Redesigning a minibinder for an O-methyltransferase, one step at a time

The target is an O-methyltransferase from the fungal family Mortierellaceae.

Target sequence: MRLHDSSKANYPGGADKTVSALQGQLLQLLMRMTRPRRVLELGCFMGYSAMAMADGMPRGATLYTCEKDSKAARLARELFTKEGYDCSSERSIQRAVKIELLEGDAMSSLALLAKKELQFDAVFLDADKGNYINYFNFILDNNMLAQHGYILADNVLFRGMVLQSHGDSLAPLSPPPSPQLSPKTKDARLEERKSSHQKAACHMDKFNRHVMKDPRVTVAVLPIFDGLSVIMKNEN
Starting binder, 74 residues: MDDNLVVVIVVFYNDDGSVTVIITLYDKDDPSDYVVALIHSNTGNLSVIDRAIRFVIGIYRAYRRLRRRLRRRR

Predicted starting complex, target first:
Amino acid sequence: MRLHDSSKANYPGGADKTVSALQGQLLQLLMRMTRPRRVLELGCFMGYSAMAMADGMPRGATLYTCEKDSKAARLARELFTKEGYDCSSERSIQRAVKIELLEGDAMSSLALLAKKELQFDAVFLDADKGNYINYFNFILDNNMLAQHGYILADNVLFRGMVLQSHGDSLAPLSPPPSPQLSPKTKDARLEERKSSHQKAACHMDKFNRHVMKDPRVTVAVLPIFDGLSVIMKNEN
Amino acid sequence: MDDNLVVVIVVFYNDDGSVTVIITLYDKDDPSDYVVALIHSNTGNLSVIDRAIRFVIGIYRAYRRLRRRLRRRR
Repeated sequence: MRLHDSSKANYPGGADKTVSALQGQLLQLLMRMTRPRRVLELGCFMGYSAMAMADGMPRGATLYTCEKDSKAARLARELFTKEGYDCSSERSIQRAVKIELLEGDAMSSLALLAKKELQFDAVFLDADKGNYINYFNFILDNNMLAQHGYILADNVLFRGMVLQSHGDSLAPLSPPPSPQLSPKTKDARLEERKSSHQKAACHMDKFNRHVMKDPRVTVAVLPIFDGLSVIMKNEN
Repeated sequence: MDDNLVVVIVVFYNDDGSVTVIITLYDKDDPSDYVVALIHSNTGNLSVIDRAIRFVIGIYRAYRRLRRRLRRRR
């Protein structure tokens, strides 16, 4: 599992946005299990989660991924071309999944895809948490989720809160700086990091509550990794 | 292959017509290492709840397989 490590070397300021190697393997297995023909990812970053999902999708399927950061999008596009996910590659491309990168704001990319009247069998939310409600509403309001489609939402910052409240969850591979946090908070820098985590946790709590009240979907929450929400469209 | 998987399903029919499902998943060989998942459906649509239950079980099986590979290698 070496693909995850290279993102930290090439883009240090954005390393926190990278999918862990274990999560990438799980995403790949979920694609093999559900065999989606069209997948949407909001938040491509360096492209590792997109490639992990593509490698599990059926031959001839397409993954669409959105990224607003021009540096990340450029690097991801170069990687997709190098690895043969671009249709221009001469390698047995017909036996591979196509990845289409949309550069720009995620809501703008959603609007473009909605105009094409595309429906997705799977959607992966891995972008700015404060907009998850907006992304969810847009996707459902514009009929972008196929009849048996699902949305995966990664609750990365919820992992810490779930571990504190239950105490029976599995430990993640990524280390927090626990020695600075184990006793009481006594440092202004610790308070600033705690405040940032609390803000993101608030967004995810609002998102989960919003989804649980929407009659168009059924939601499952699994306490694995940082918490995984699976949102499934209700029948007709 | 999955002879050791235990799935415990508890269904709550709520007063407002919604349905909540609690799913406990574990390996017979290690029952202290369990996972509890929650499913909530506002409409109580049994077809979608069944699909959600099957999906949760599938996710757990995939997750368990990955964990076993990591334990053996490292």

Every structure and every binding outcome below was computed from a modelled interface, and none was measured.

Step 1 was the mutation L38V, on the binder's third strand. With this change, predicted binding stayed put, and L38 was kept. In the model, L38 held the target's V221 through a hydrogen bond between the two backbones, and V38 made the same bond. Since the side chain takes no part in that bond, swapping one greasy residue for a smaller one probably cost little.

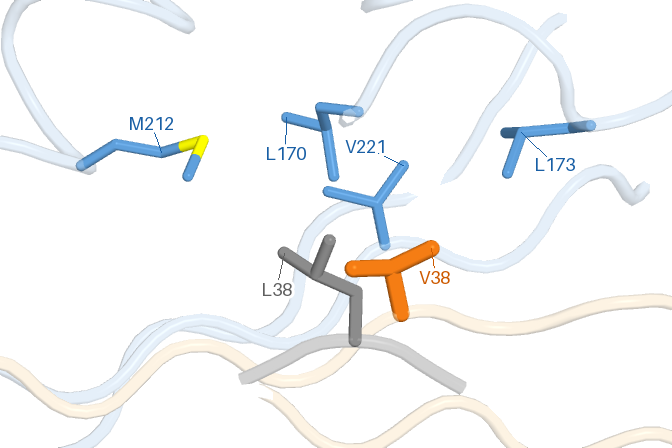
L38V on the binder, old side chain gray and new one orange, with target residues L170, L173, M212 and V221 in blue. In every panel, a dashed line is a polar contact in that particular model; the text goes by what most predictions agree on, which may be fewer bonds.

Step 2 was R69Y, near the end of the binder's long helix. In our computational screen, it was predicted to leave binding about unchanged, so R69 stayed. The arginine had only grazed the target's L29, and the tyrosine found no lasting contact. With so little contact to lose, a neutral result is unsurprising.

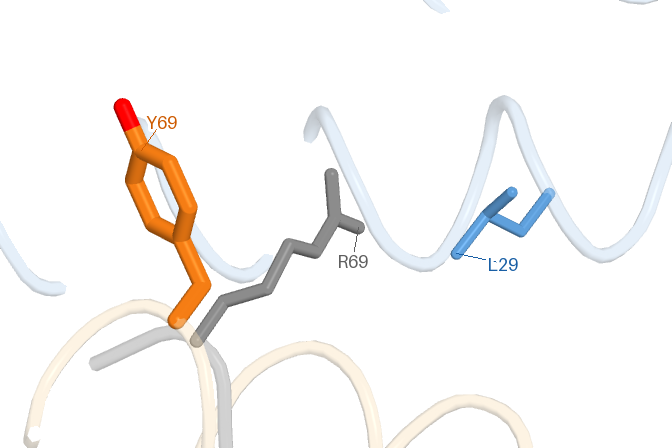
R69Y on the binder, with target residue L29.

Step 3 was L70R, one residue further along the same helix. Following it, the binder was predicted to bind the target about as strongly as before, and L70 was retained. Both side chains rested against the target's L22. Arginine carries a charge, but it also has a long carbon chain, which may be enough to replace leucine's contact here.

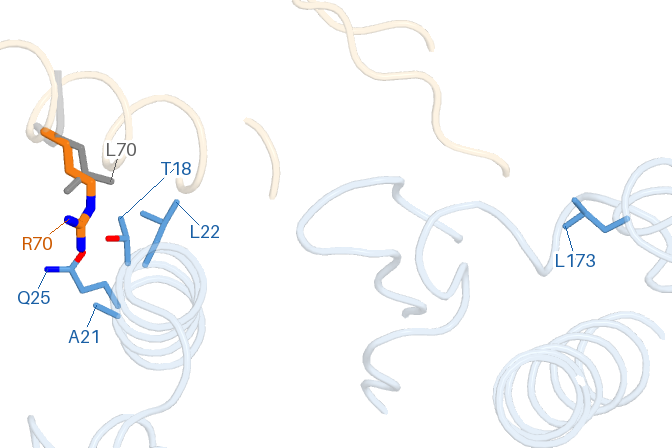
L70R on the binder, with target residues T18, A21, L22, Q25 and L173.

Step 4 was A52N, in the first half of the helix. The variant was predicted to engage the target less strongly than the best design so far, and A52 was restored. The alanine had made only slight contact with the target's T218 and M232. The asparagine side chain gained a hydrogen bond to the backbone of T218 and packed against M232, so the contacts alone don't explain the loss. One possibility is that a polar amide is a poor match for the greasy side chains nearby.

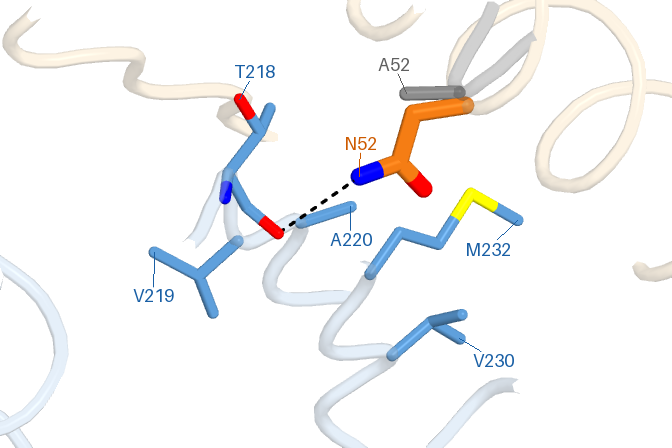
A52N on the binder, with target residues T218, V219, A220, V230 and M232.

Step 5 was L66I, further down the helix. The change was predicted to be roughly neutral for binding, and L66 was kept. Leucine packed against L22, Q25, L26 and L29 on a target helix, and isoleucine touched the same four. The two side chains are equal in size and similarly greasy, which probably explains why little changed.

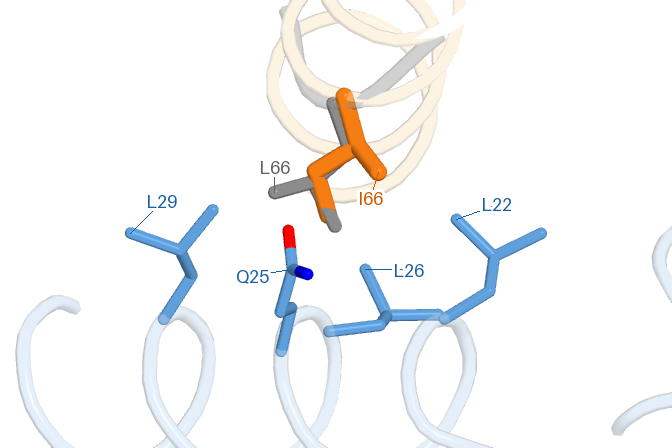
L66I on the binder, with target residues L22, Q25, L26 and L29.

Step 6 was A62I, one helical turn before L66. With this mutation, predicted binding went up, and I62 was carried forward. The alanine had reached only L29 on the target, while the isoleucine packed against both L26 and L29. Nearby, the binder's F55 picked up contact with L30 as I59 let go of it. The likely reason for the gain is that a larger greasy side chain covers more of this leucine-rich surface.

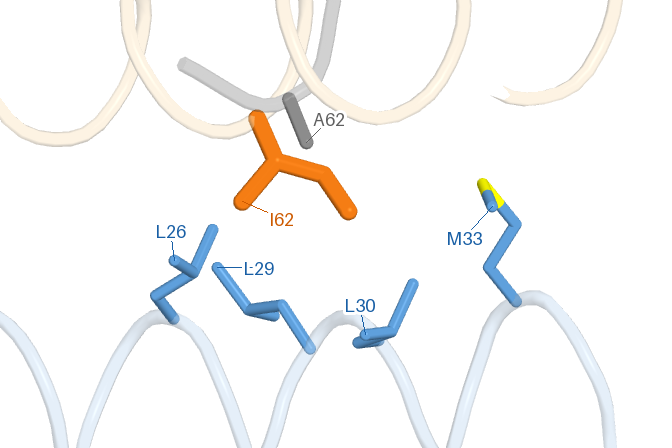
A62I on the binder, with target residues L26, L29, L30 and M33.

Step 7 returned to position 66 with L66Q. In our computational screen, it was predicted to weaken binding, and L66 was restored. In the best design so far, the leucine lay against Q25, L26 and L29. The glutamine kept none of these and touched L22 instead, while L70 lost its own contact with L22. Glutamine is about as long as leucine but polar, so it was probably a poor partner for the target's leucines.

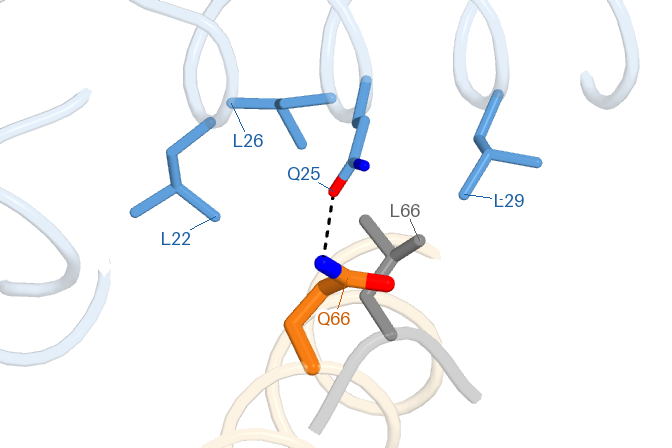
L66Q on the binder, with target residues L22, Q25, L26 and L29.

Step 8 returned to position 52 with A52M. Following this mutation, the binder was predicted to bind the target more strongly, and M52 was carried forward. Where alanine had made only slight contact, methionine packed against T218, V219, A220, V230, I231 and M232, all on target strands. I59 lost a contact with L228 along the way. A long, greasy side chain seems to suit this mostly nonpolar patch, where the shorter, polar asparagine had not.

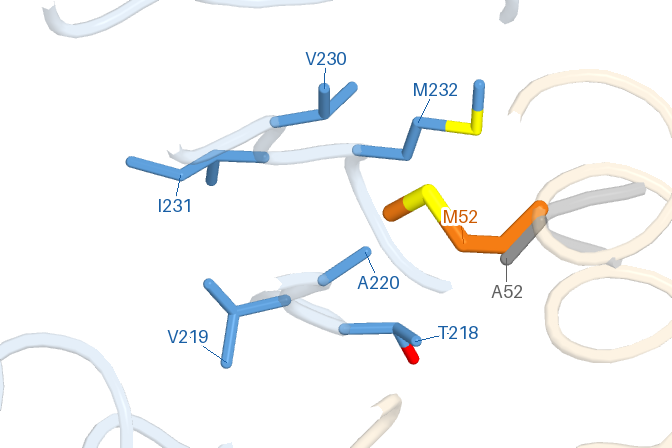
A52M on the binder, with target residues T218, V219, A220, V230, I231 and M232.

Step 9 was S41A, at the end of the third strand. The variant was predicted to engage the target about as strongly as the best design so far, and S41 stayed. The serine had both packed against the target's T218 and hydrogen-bonded to it; the alanine kept only the packing. A few neighboring contacts shifted too, with N42 trading K213 for P215. That single hydrogen bond probably contributed little overall.

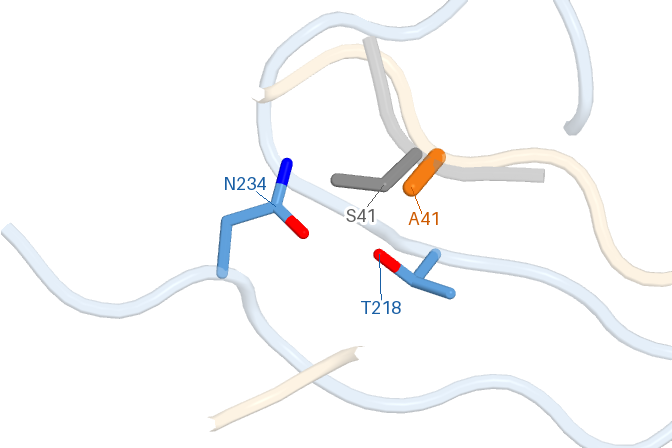
S41A on the binder, with target residues T218 and N234.

Step 10 combined four mutations, L38G/H40R/N42G/M52F, spanning the third strand, the loop after it and the helix. Together they were predicted to hurt binding badly, and all four were dropped. Before the change, L38 and H40 paired backbone to backbone with the target's V221 and V219, the N42 side chain hydrogen-bonded to the backbone of M212 and D214, and M52 filled its greasy patch. The model could not settle on how the variant would sit on the target, so there are no new contacts to compare. Glycine is very flexible, and two of them may have loosened this region, but the blame can't be divided among the four.

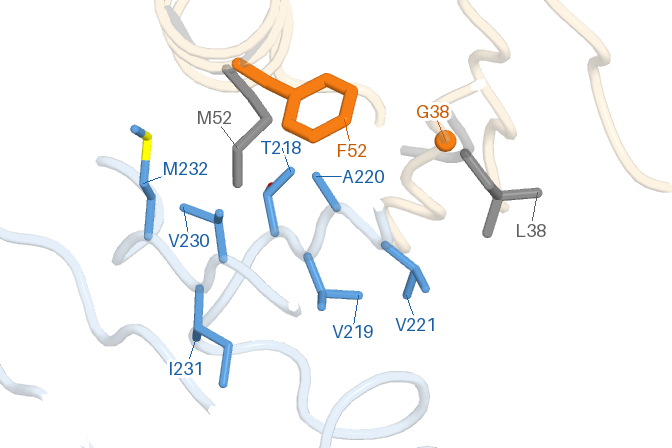
M52F and L38G on the binder, with the variant laid onto the earlier design's pose and target residues T218, V219, A220, V221, V230, I231 and M232.

Step 11 was A37R, in the middle of the third strand. With arginine here, predicted binding went down by a large margin, and A37 was restored. The alanine had packed against the target's L222. The arginine touched L222 and P223, yet the strand around it suffered: V35 lost P223, I39 lost A220, and the backbone bond between L38 and V221 disappeared. A bulky, charged side chain probably doesn't fit where the strand lies so close to a greasy surface.

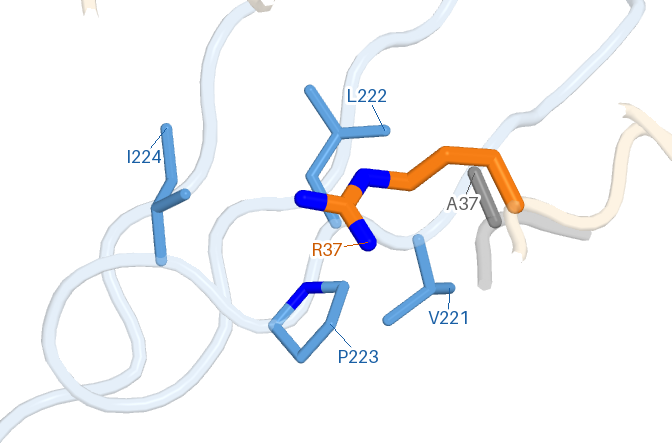
A37R on the binder, with target residues V221, L222, P223 and I224.

Step 12 combined L38V/N42A/V48T/R65M. In our computational screen, the set was predicted to strengthen binding, and all four were carried forward. V38 kept the backbone bond to V221. A42 gave up its side-chain hydrogen bonds to M212 and D214 but still packed against K213. T48 held its contacts with T218 and N234, and its side chain added a hydrogen bond to the backbone of E235. M65 nearly lost touch with L29. Elsewhere, the N45 side chain also bonded to the backbone of E235. The new hydrogen bonds around E235 may have helped, but no single mutation can be credited. L38V had been neutral alone, though in an earlier design.

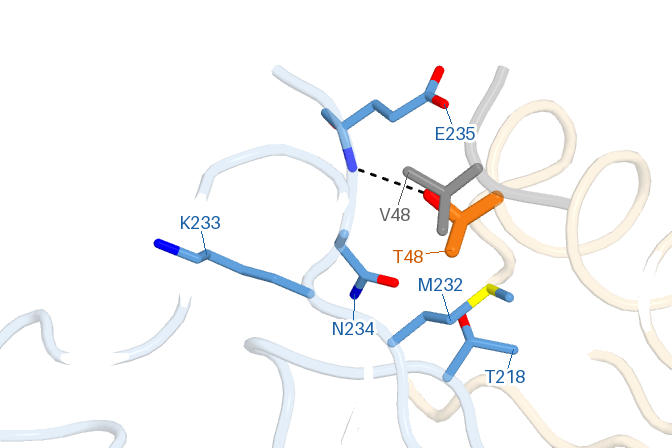
V48T on the binder, with target residues T218, M232, K233, N234 and E235.

Step 13 was I49L, near the start of the helix. Following it, the binder was predicted to bind the target about as strongly as before, and I49 was kept. Isoleucine had only skimmed the target's T218, while leucine packed against it. One small extra contact, between residues of equal size, was probably too little to matter.

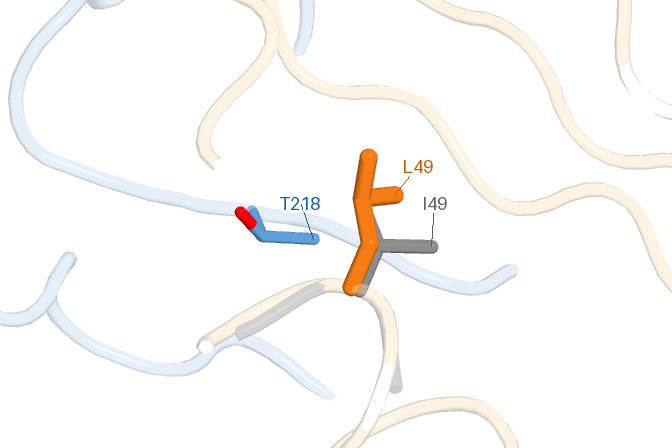
I49L on the binder, with target residue T218.

Step 14 was V36I, on the third strand. The variant was predicted to engage the target about as strongly as the best design so far, and V36 stayed. Both side chains made only faint contact with V221 and P223. The extra carbon probably pointed at nothing useful on the target.

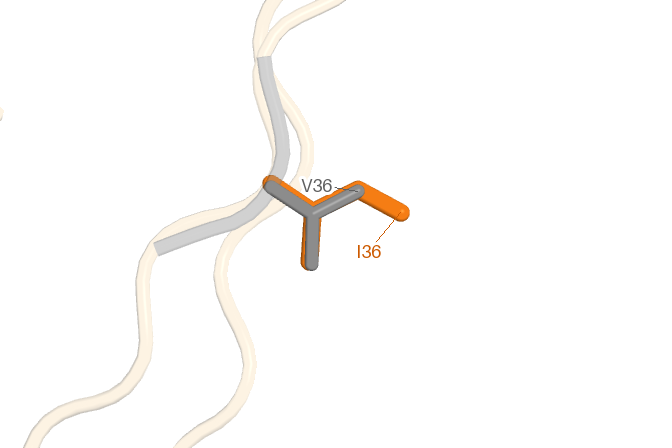
V36I on the binder, where no target residue is close enough to be drawn.

Step 15 was V35M, next door on the same strand. The change was predicted to be roughly neutral for binding, and V35 was retained. Valine packed against P223, and the longer methionine added L222. A flexible side chain can lose freedom when it settles on a surface, which might have offset the extra contact.

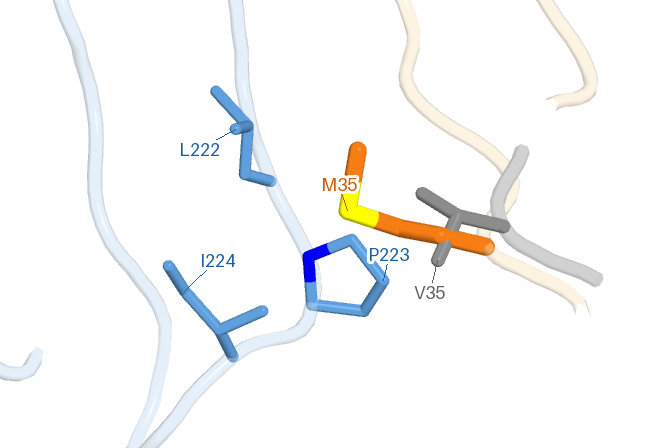
V35M on the binder, with target residues L222, P223 and I224.

Step 16 was A42P, in the loop after the third strand. With proline here, predicted binding stayed about the same, and A42 was kept. Alanine touched only K213, while proline also reached D214 and P215, and S41 regained its hydrogen bond to T218. The contacts don't explain why these additions brought no gain.

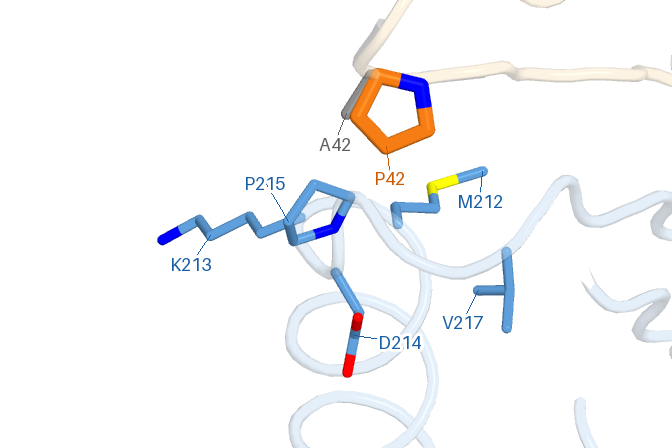
A42P on the binder, with target residues M212, K213, D214, P215 and V217.

The best design overall was therefore the one from step 12, carrying A62I, A52M and L38V/N42A/V48T/R65M. It was predicted to bind far better than the starting binder.

Final binder: MDDNLVVVIVVFYNDDGSVTVIITLYDKDDPSDYVVAVIHSATGNLSTIDRMIRFVIGIYRIYRMLRRRLRRRR

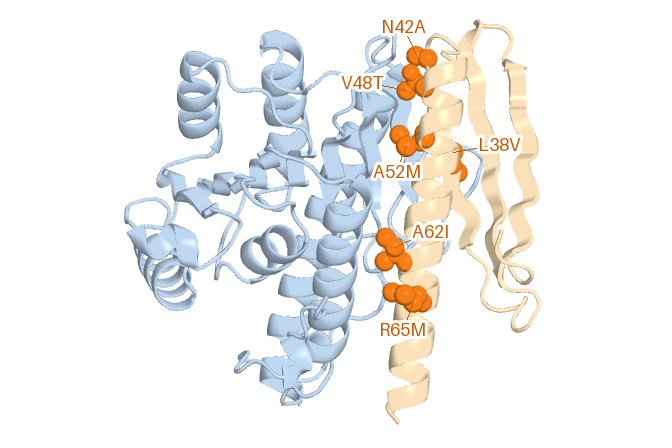
The whole final complex, with the target in pale blue, the binder in pale orange, and the side chains that differ from the start as orange spheres.

What does this target want from a binder? The predictions favor a greasy helix lying against the target's leucine-rich helices and the strands beside them. Position 62 did better with isoleucine than alanine, and 66 accepted leucine or isoleucine but not glutamine. Position 52 favored a long, greasy methionine over alanine, with asparagine worse than either. F55, V56 and I59 also pack in this region, though they were never varied.

The third strand pairs with the target through its backbone, so V or L both served at 38. Position 37 should stay small and uncharged, as arginine there was predicted to be very costly. Positions 35, 36 and 41 tolerated modest changes.

At the target's E235, the final model shows a salt bridge from R51 and hydrogen bonds from the side chains of S47, N45 and T48. This suggests polar or positively charged partners there, but T48 was tested only within a group. At the far end of the helix, 69 and 70 looked forgiving. The predictions advise against polar side chains among the leucines, bulk or charge at 37, and the step 10 combination, whose harmful member remains unknown.